# Shaping a minibinder against a Pseudomonas DUF1652 protein

The target is a DUF1652 domain-containing protein from Pseudomonas, and the sequence used here may be just one domain of it.

Target sequence: MFLSALELRNIVESSFLPKRCQCTLSPDLSMTVKVYSDVETDHLDLFVTGIDAHRLNGCREINNLIAELRTDLEHNRHSELLHPTSKAH

Starting design, an 85-residue minibinder: SPSRVEYRVLELRIHENTVEIVAVAGGYRFRVRVRLMPSGSLRAVARPLPSPPPSLSEREQNRLMERVAEAIRREVRELVRRLAQ

Structure prediction before any mutation:
Amino acid sequence: MFLSALELRNIVESSFLPKRCQCTLSPDLSMTVKVYSDVETDHLDLFVTGIDAHRLNGCREINNLIAELRTDLEHNRHSELLHPTSKAH
Amino acid sequence: SPSRVEYRVLELRIHENTVEIVAVAGGYRFRVRVRLMPSGSLRAVARPLPSPPPSLSEREQNRLMERVAEAIRREVRELVRRLAQ
């Protein structure tokens, strides 16, 4: 019943397609998620760290995490639309 | 305590279980939000803010933002520990 680290990373990373997503898991089971822009190479749309991976032991917990990350991504996107990062000083 | 990255806090906002900070490091601005999760863990979310034309590559700016976000999360963890005693 346990997901491997590879399976967990694949689920999280695939949840943000077509945006490129990099999910890394540290030895202490702290997880970091990076979601990159699909229009600006290497621009991060979302950086989240400090996710407790040891609590991600089932589909419900993983789906809840993905929903939270999508909410964070939308929050960042709304802020960027009101205050665009390009050409601003 | 020493940080592996130097940053300055430009703005600080505390709301419910969230600390929001606008930080400057190396001339670049970042918004970092640290949230106290129901589990007791701290989760940090960061994004870049408008900054002067870059002398750093996008990858270098990302690395700087990541280091700053982690440093801020550690500082918030210490604050939470003090308030919980």

The site on the target combines a strand carrying F47 and T49, the loop from T41 to L44, and a helical face bearing E68, D72 and N76. The binder pairs its fourth strand with that target strand and lays its first helix alongside. All structures and outcomes here are model predictions, so experiments might show something different.

Each mutant is built on, and compared with, the best design so far, called the reference. Mutations are always in the binder, and target residues are labeled as such.

## The paired strand and the helix beside it

R47E/R73W changes a strand arginine that rests on target N76 and a helix arginine that rests on target G50. The pair is predicted to improve binding and becomes the reference. Both new residues keep the old partners, while binder R35 gains a salt bridge to target D72. Neither mutation can be credited alone.

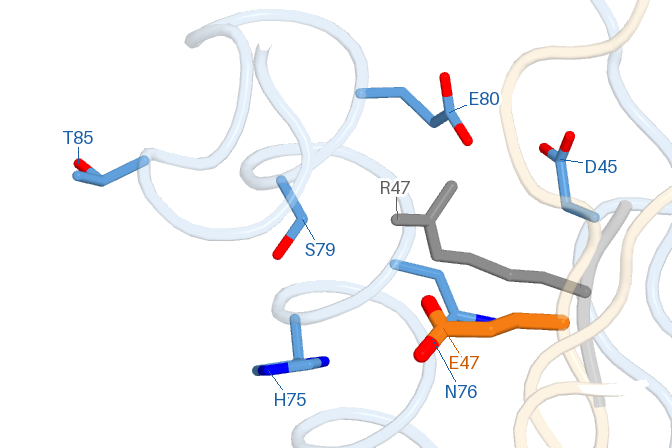
R47E near target D45, H75 and N76, with the old side chain in gray, the new one in orange and target residues in blue. These views use one predicted model apiece and draw its polar contacts as dashes; a bond that most other predictions lack is treated as absent in the text.

In S39Q/A46K, the loop serine touches target R55, and the alanine packs on target F47 and hydrogen-bonds to it, backbone to backbone. This mutant is computed to be strongly unfavorable. Q39 still reaches target R55, but K46 has no steady contact. Losing a rung of the strand pairing is the likely cost.

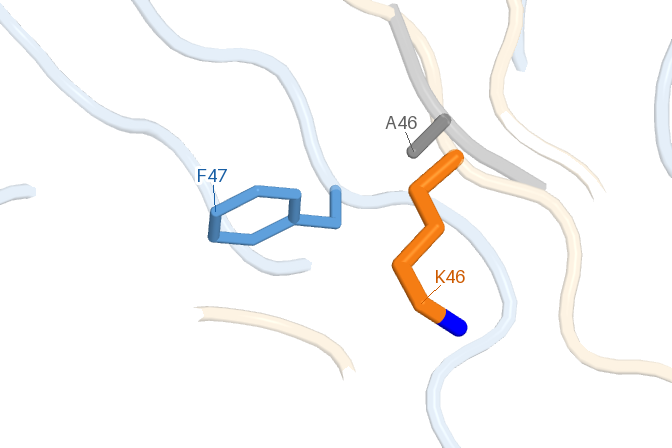
A46K beside target F47.

P50V/E70H replaces a loop proline with no stable target contact and a helix glutamate lying against target F47. Predicted binding is impaired. V50 meets target P84, H70 only grazes target T49, and binder E58 loses its hydrogen bonds to the target loop's backbone. Either mutation could be responsible.

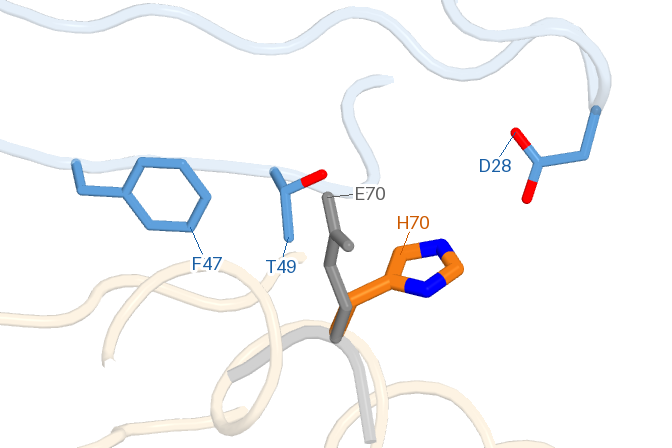
E70H with target D28, F47 and T49.

S39D/W73R alters the serine on target R55 and the tryptophan on target G50. Computed binding is essentially unchanged, so the reference stays. D39 sits near the like charge of target D52, while R73 keeps the glycine contact and binder E70 gains a hydrogen bond to target T49. These effects may cancel.

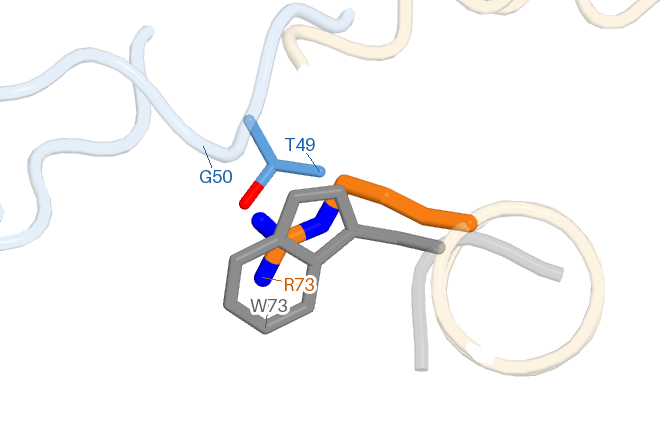
W73R next to target T49 and G50.

## Facing the target's loop

E58A/W73R removes a helix glutamate that hydrogen-bonds to the backbone of target D42 and H43, along with the tryptophan on target G50. The combination is computed to be favorable, and both mutations carry forward. A58 packs on those same loop residues, R73 brushes target T49 and G50, and binder E70 again bonds to target T49. Removing a negative charge beside target D42 plausibly helps, though the arginine may contribute too.

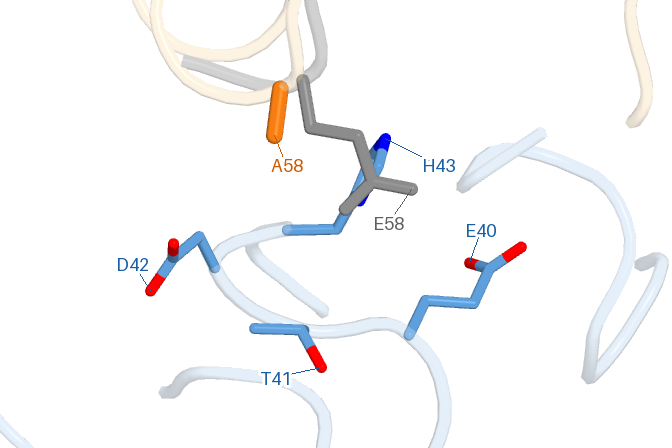
E58A against target E40, T41, D42 and H43.

## Around the target's helical face

R35Y takes away a third-strand arginine that forms a salt bridge with target D72. The predicted effect is neutral. The tyrosine hardly reaches that aspartate, suggesting the bridge is dispensable, perhaps because binder R33 also pairs with it.

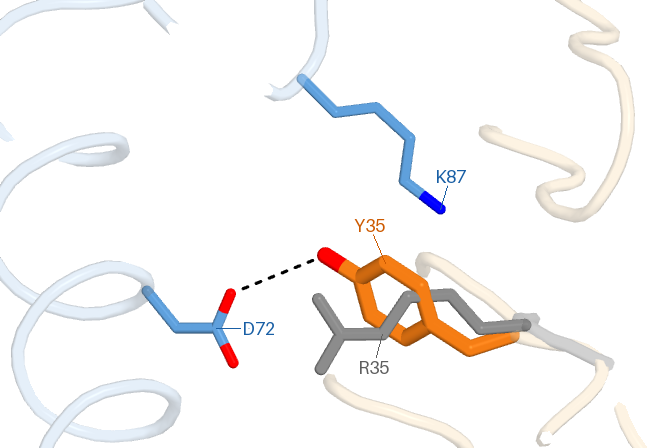
R35Y with target D72 and K87.

R35K/E47D shortens both that arginine and the glutamate on target N76. Again, predicted binding holds level. K35 keeps the salt bridge and D47 keeps the asparagine contact, as might be expected when both charges are preserved.

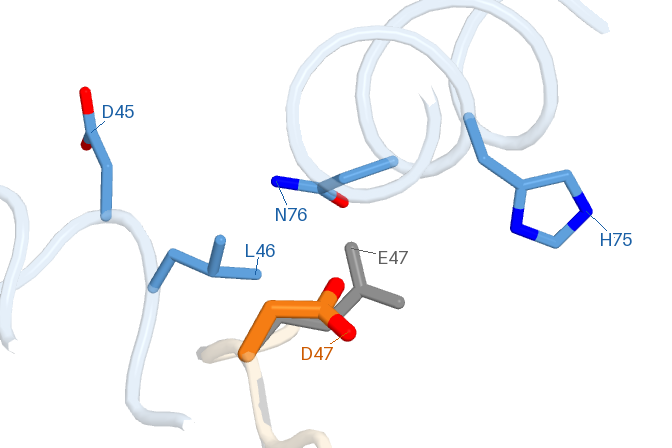
E47D among target D45, L46, H75 and N76.

E47Q turns the glutamate on target N76 from an acid into an amide. This single mutation is predicted to improve binding, making it the new reference. Q47 packs on target L46, D72 and N76 and hydrogen-bonds to the backbone of target D72. Binder R31 and the backbone of binder P48 also gain hydrogen bonds to target N76, although R35 loses its salt bridge. Glutamine can donate a hydrogen bond, unlike glutamate or aspartate, and its lack of charge probably lets it settle closer to this acidic surface.

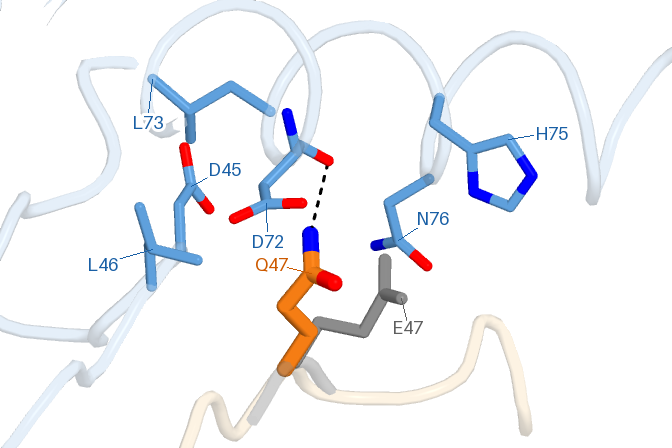
E47Q surrounded by target D45, L46, D72, L73, H75 and N76.

## The strand's end and the shared sheet

L49W enlarges a loop leucine that has no lasting contact with the target. It makes little computed difference. The tryptophan merely skims target H83, so the extra bulk seems to find nothing to fill.

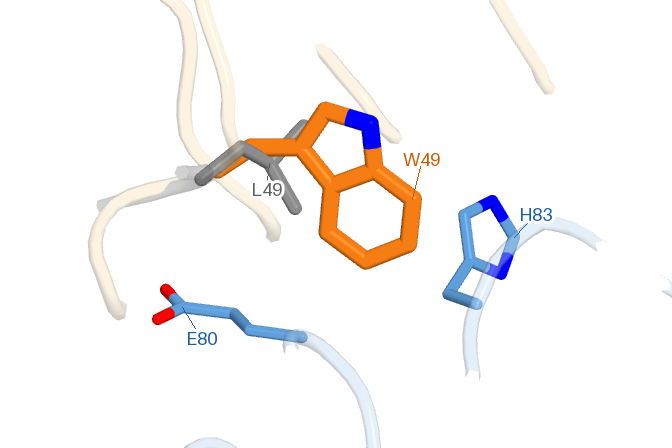
L49W near target E80 and H83.

P48M/R73Y swaps the proline that packs on target D45 and bonds through its backbone to target N76, plus the arginine lightly touching target S30, T49 and G50. The result is computed to be unfavorable. M48 makes only glancing contact with target H43 and N76, Y73 barely meets target G50, and binder E70 leaves target T49. Proline's rigid ring may hold the strand end in place, but the tyrosine could share the blame.

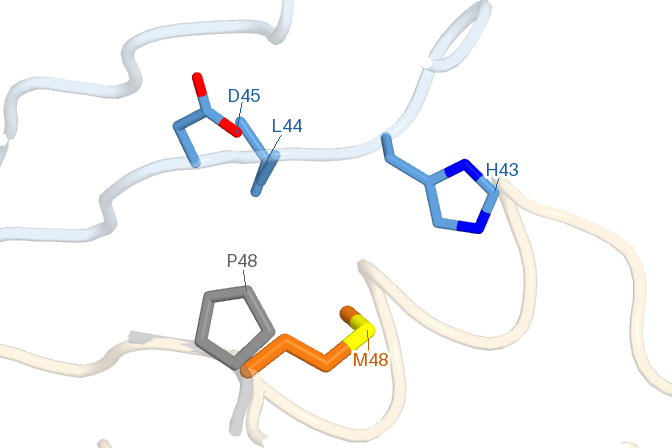
P48M with target H43, L44 and D45.

A46Q/E66Q changes the alanine paired with target F47 and a helix glutamate that packs on target K34, L44 and F47, forming a salt bridge with the lysine. Together they are predicted to impair binding, and the binder shifts on the target. Q46 keeps the strand pairing and adds a hydrogen bond to target T49, but Q66 retains only target F47. Binder Q47 also loses its bond to target D72. The missing salt bridge, crowding at position 46, or both may explain the decline.

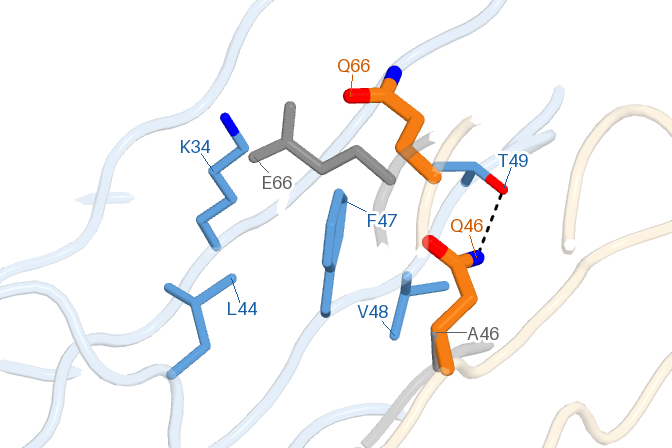
A46Q and E66Q with target K34, L44, F47, V48 and T49.

R31K replaces the third-strand arginine that hydrogen-bonds to target N76. The prediction stays about where it was. Lysine gives up that bond and just brushes target H75, so the bond appears to add little.

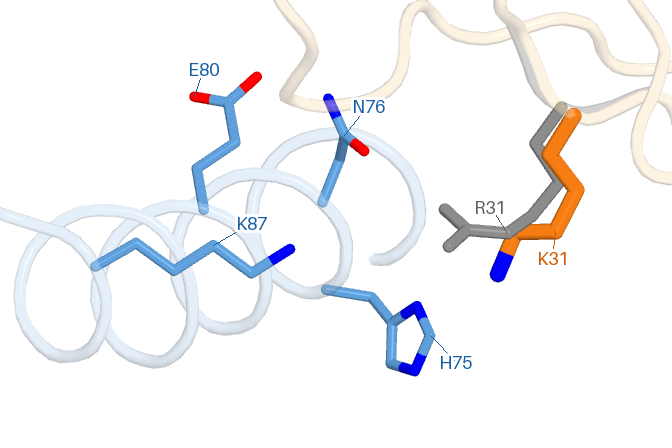
R31K near target H75, N76, E80 and K87.

A44F/R73Y puts aromatic rings in place of the alanine whose backbone pairs with target T49 and the arginine skimming target S30, T49 and G50. Predicted binding is severely impaired. F44 keeps the backbone bond and packs on target T49, while binder E70 loses its hold there and Y73 scarcely touches target G50. The drop is larger than with P48M/R73Y, hinting that phenylalanine crowds the junction of strand and helix.

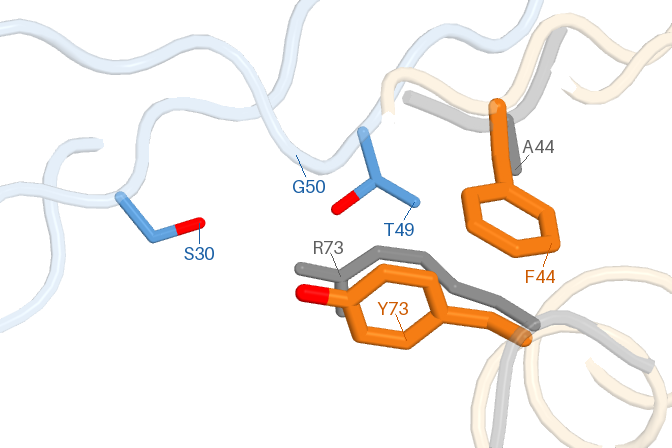
A44F and R73Y around target S30, T49 and G50.

S39E/P48Y alters the serine on target R55 and the proline contacting target D45 and N76. This pairing is computed to be unfavorable. E39 packs on target R55 and D52, bringing two acids together, while Y48 moves to target H43 and L44 without the proline's hydrogen bond. Both replacements of P48 lose that bond, which supports a role for proline, though neither isolates it.

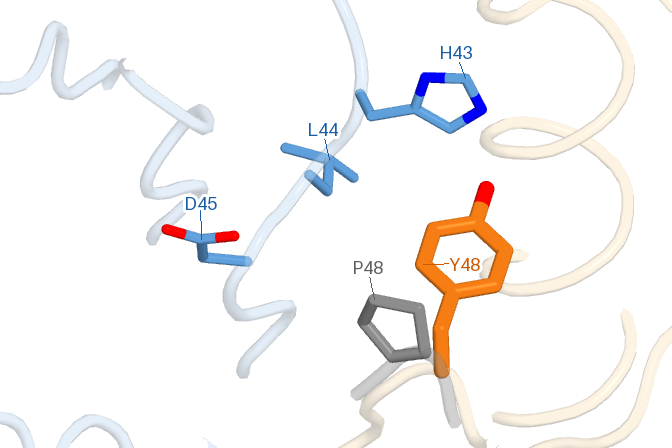
P48Y beside target H43, L44 and D45.

## Along the binder's helix

M65S/R73T trims the methionine packed on target L44 and the arginine at the edge of target S30, T49 and G50. The mutant is predicted to impair binding. S65 hardly reaches the leucine, T73 makes no steady contact, and binder E70 detaches from target T49. Lost hydrophobic packing is a reasonable explanation, though the threonine may also matter.

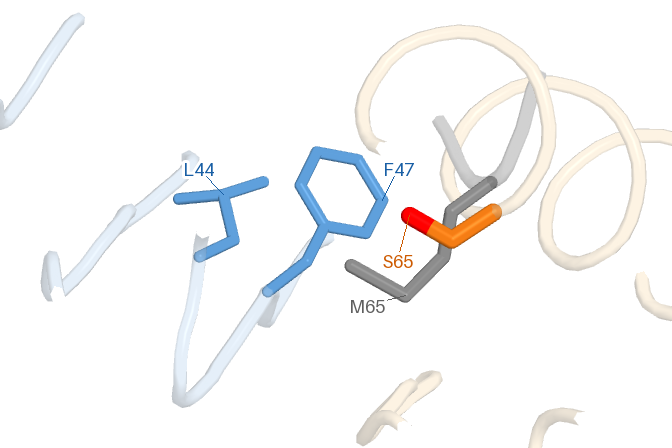
M65S with target L44 and F47.

E70Y replaces the glutamate that packs on and hydrogen-bonds to target T49. Computed binding barely moves, and the reference is kept. Y70 packs on target F47 and T49, apparently making up for the missing bond. That bond alone is therefore unlikely to explain the earlier declines.

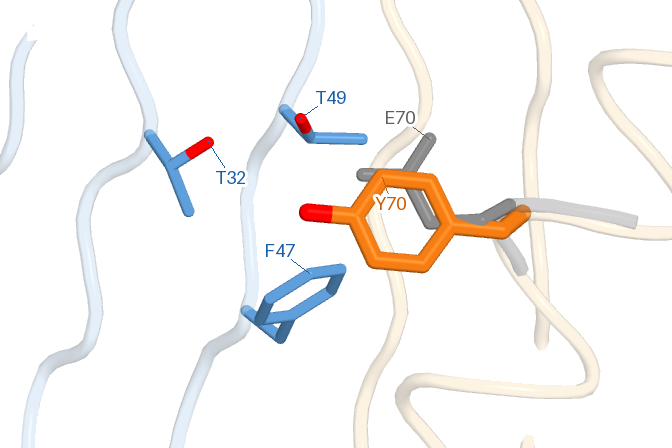
E70Y against target T32, F47 and T49.

## What this target wants

The best design overall is the one reached with E47Q. It differs from the start only by R47Q and E58A, yet is predicted to bind far better, with a confidently modelled interface.

Final design: SPSRVEYRVLELRIHENTVEIVAVAGGYRFRVRVRLMPSGSLRAVAQPLPSPPPSLSAREQNRLMERVAEAIRREVRELVRRLAQ

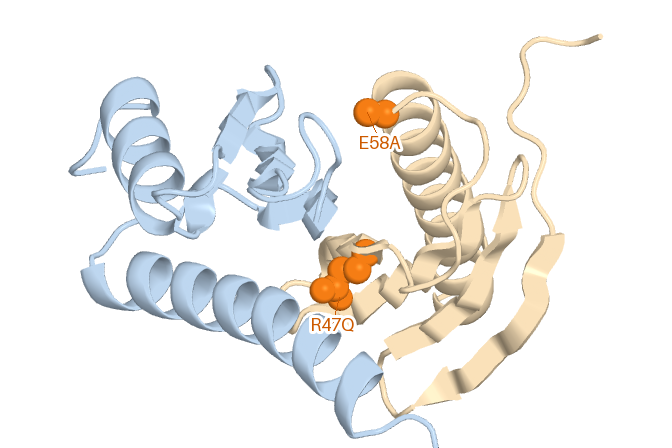
The final complex, with the target in pale blue, the binder in pale orange and the side chains that differ from the start as orange spheres.

The predictions favor intact strand pairing, with small alanines at binder positions 44 and 46 opposite target T49 and F47. The clearest single preference is a neutral, hydrogen-bonding glutamine at 47, between target L46, D72 and N76. Binder R33 and R43 form salt bridges with target D72 and E68 in the final model, though neither was varied.

Evidence from paired mutations also favors proline at 48, a small uncharged residue at 58 by target D42, hydrophobic methionine at 65 on target L44, and glutamate at 66 facing target K34. Positions 31, 35, 49 and 70 tolerate the single swaps tried. The changes to avoid, on the same paired evidence, are bulk within the paired strand, loss of the proline, and removal of the helix's contacts with target L44 and K34.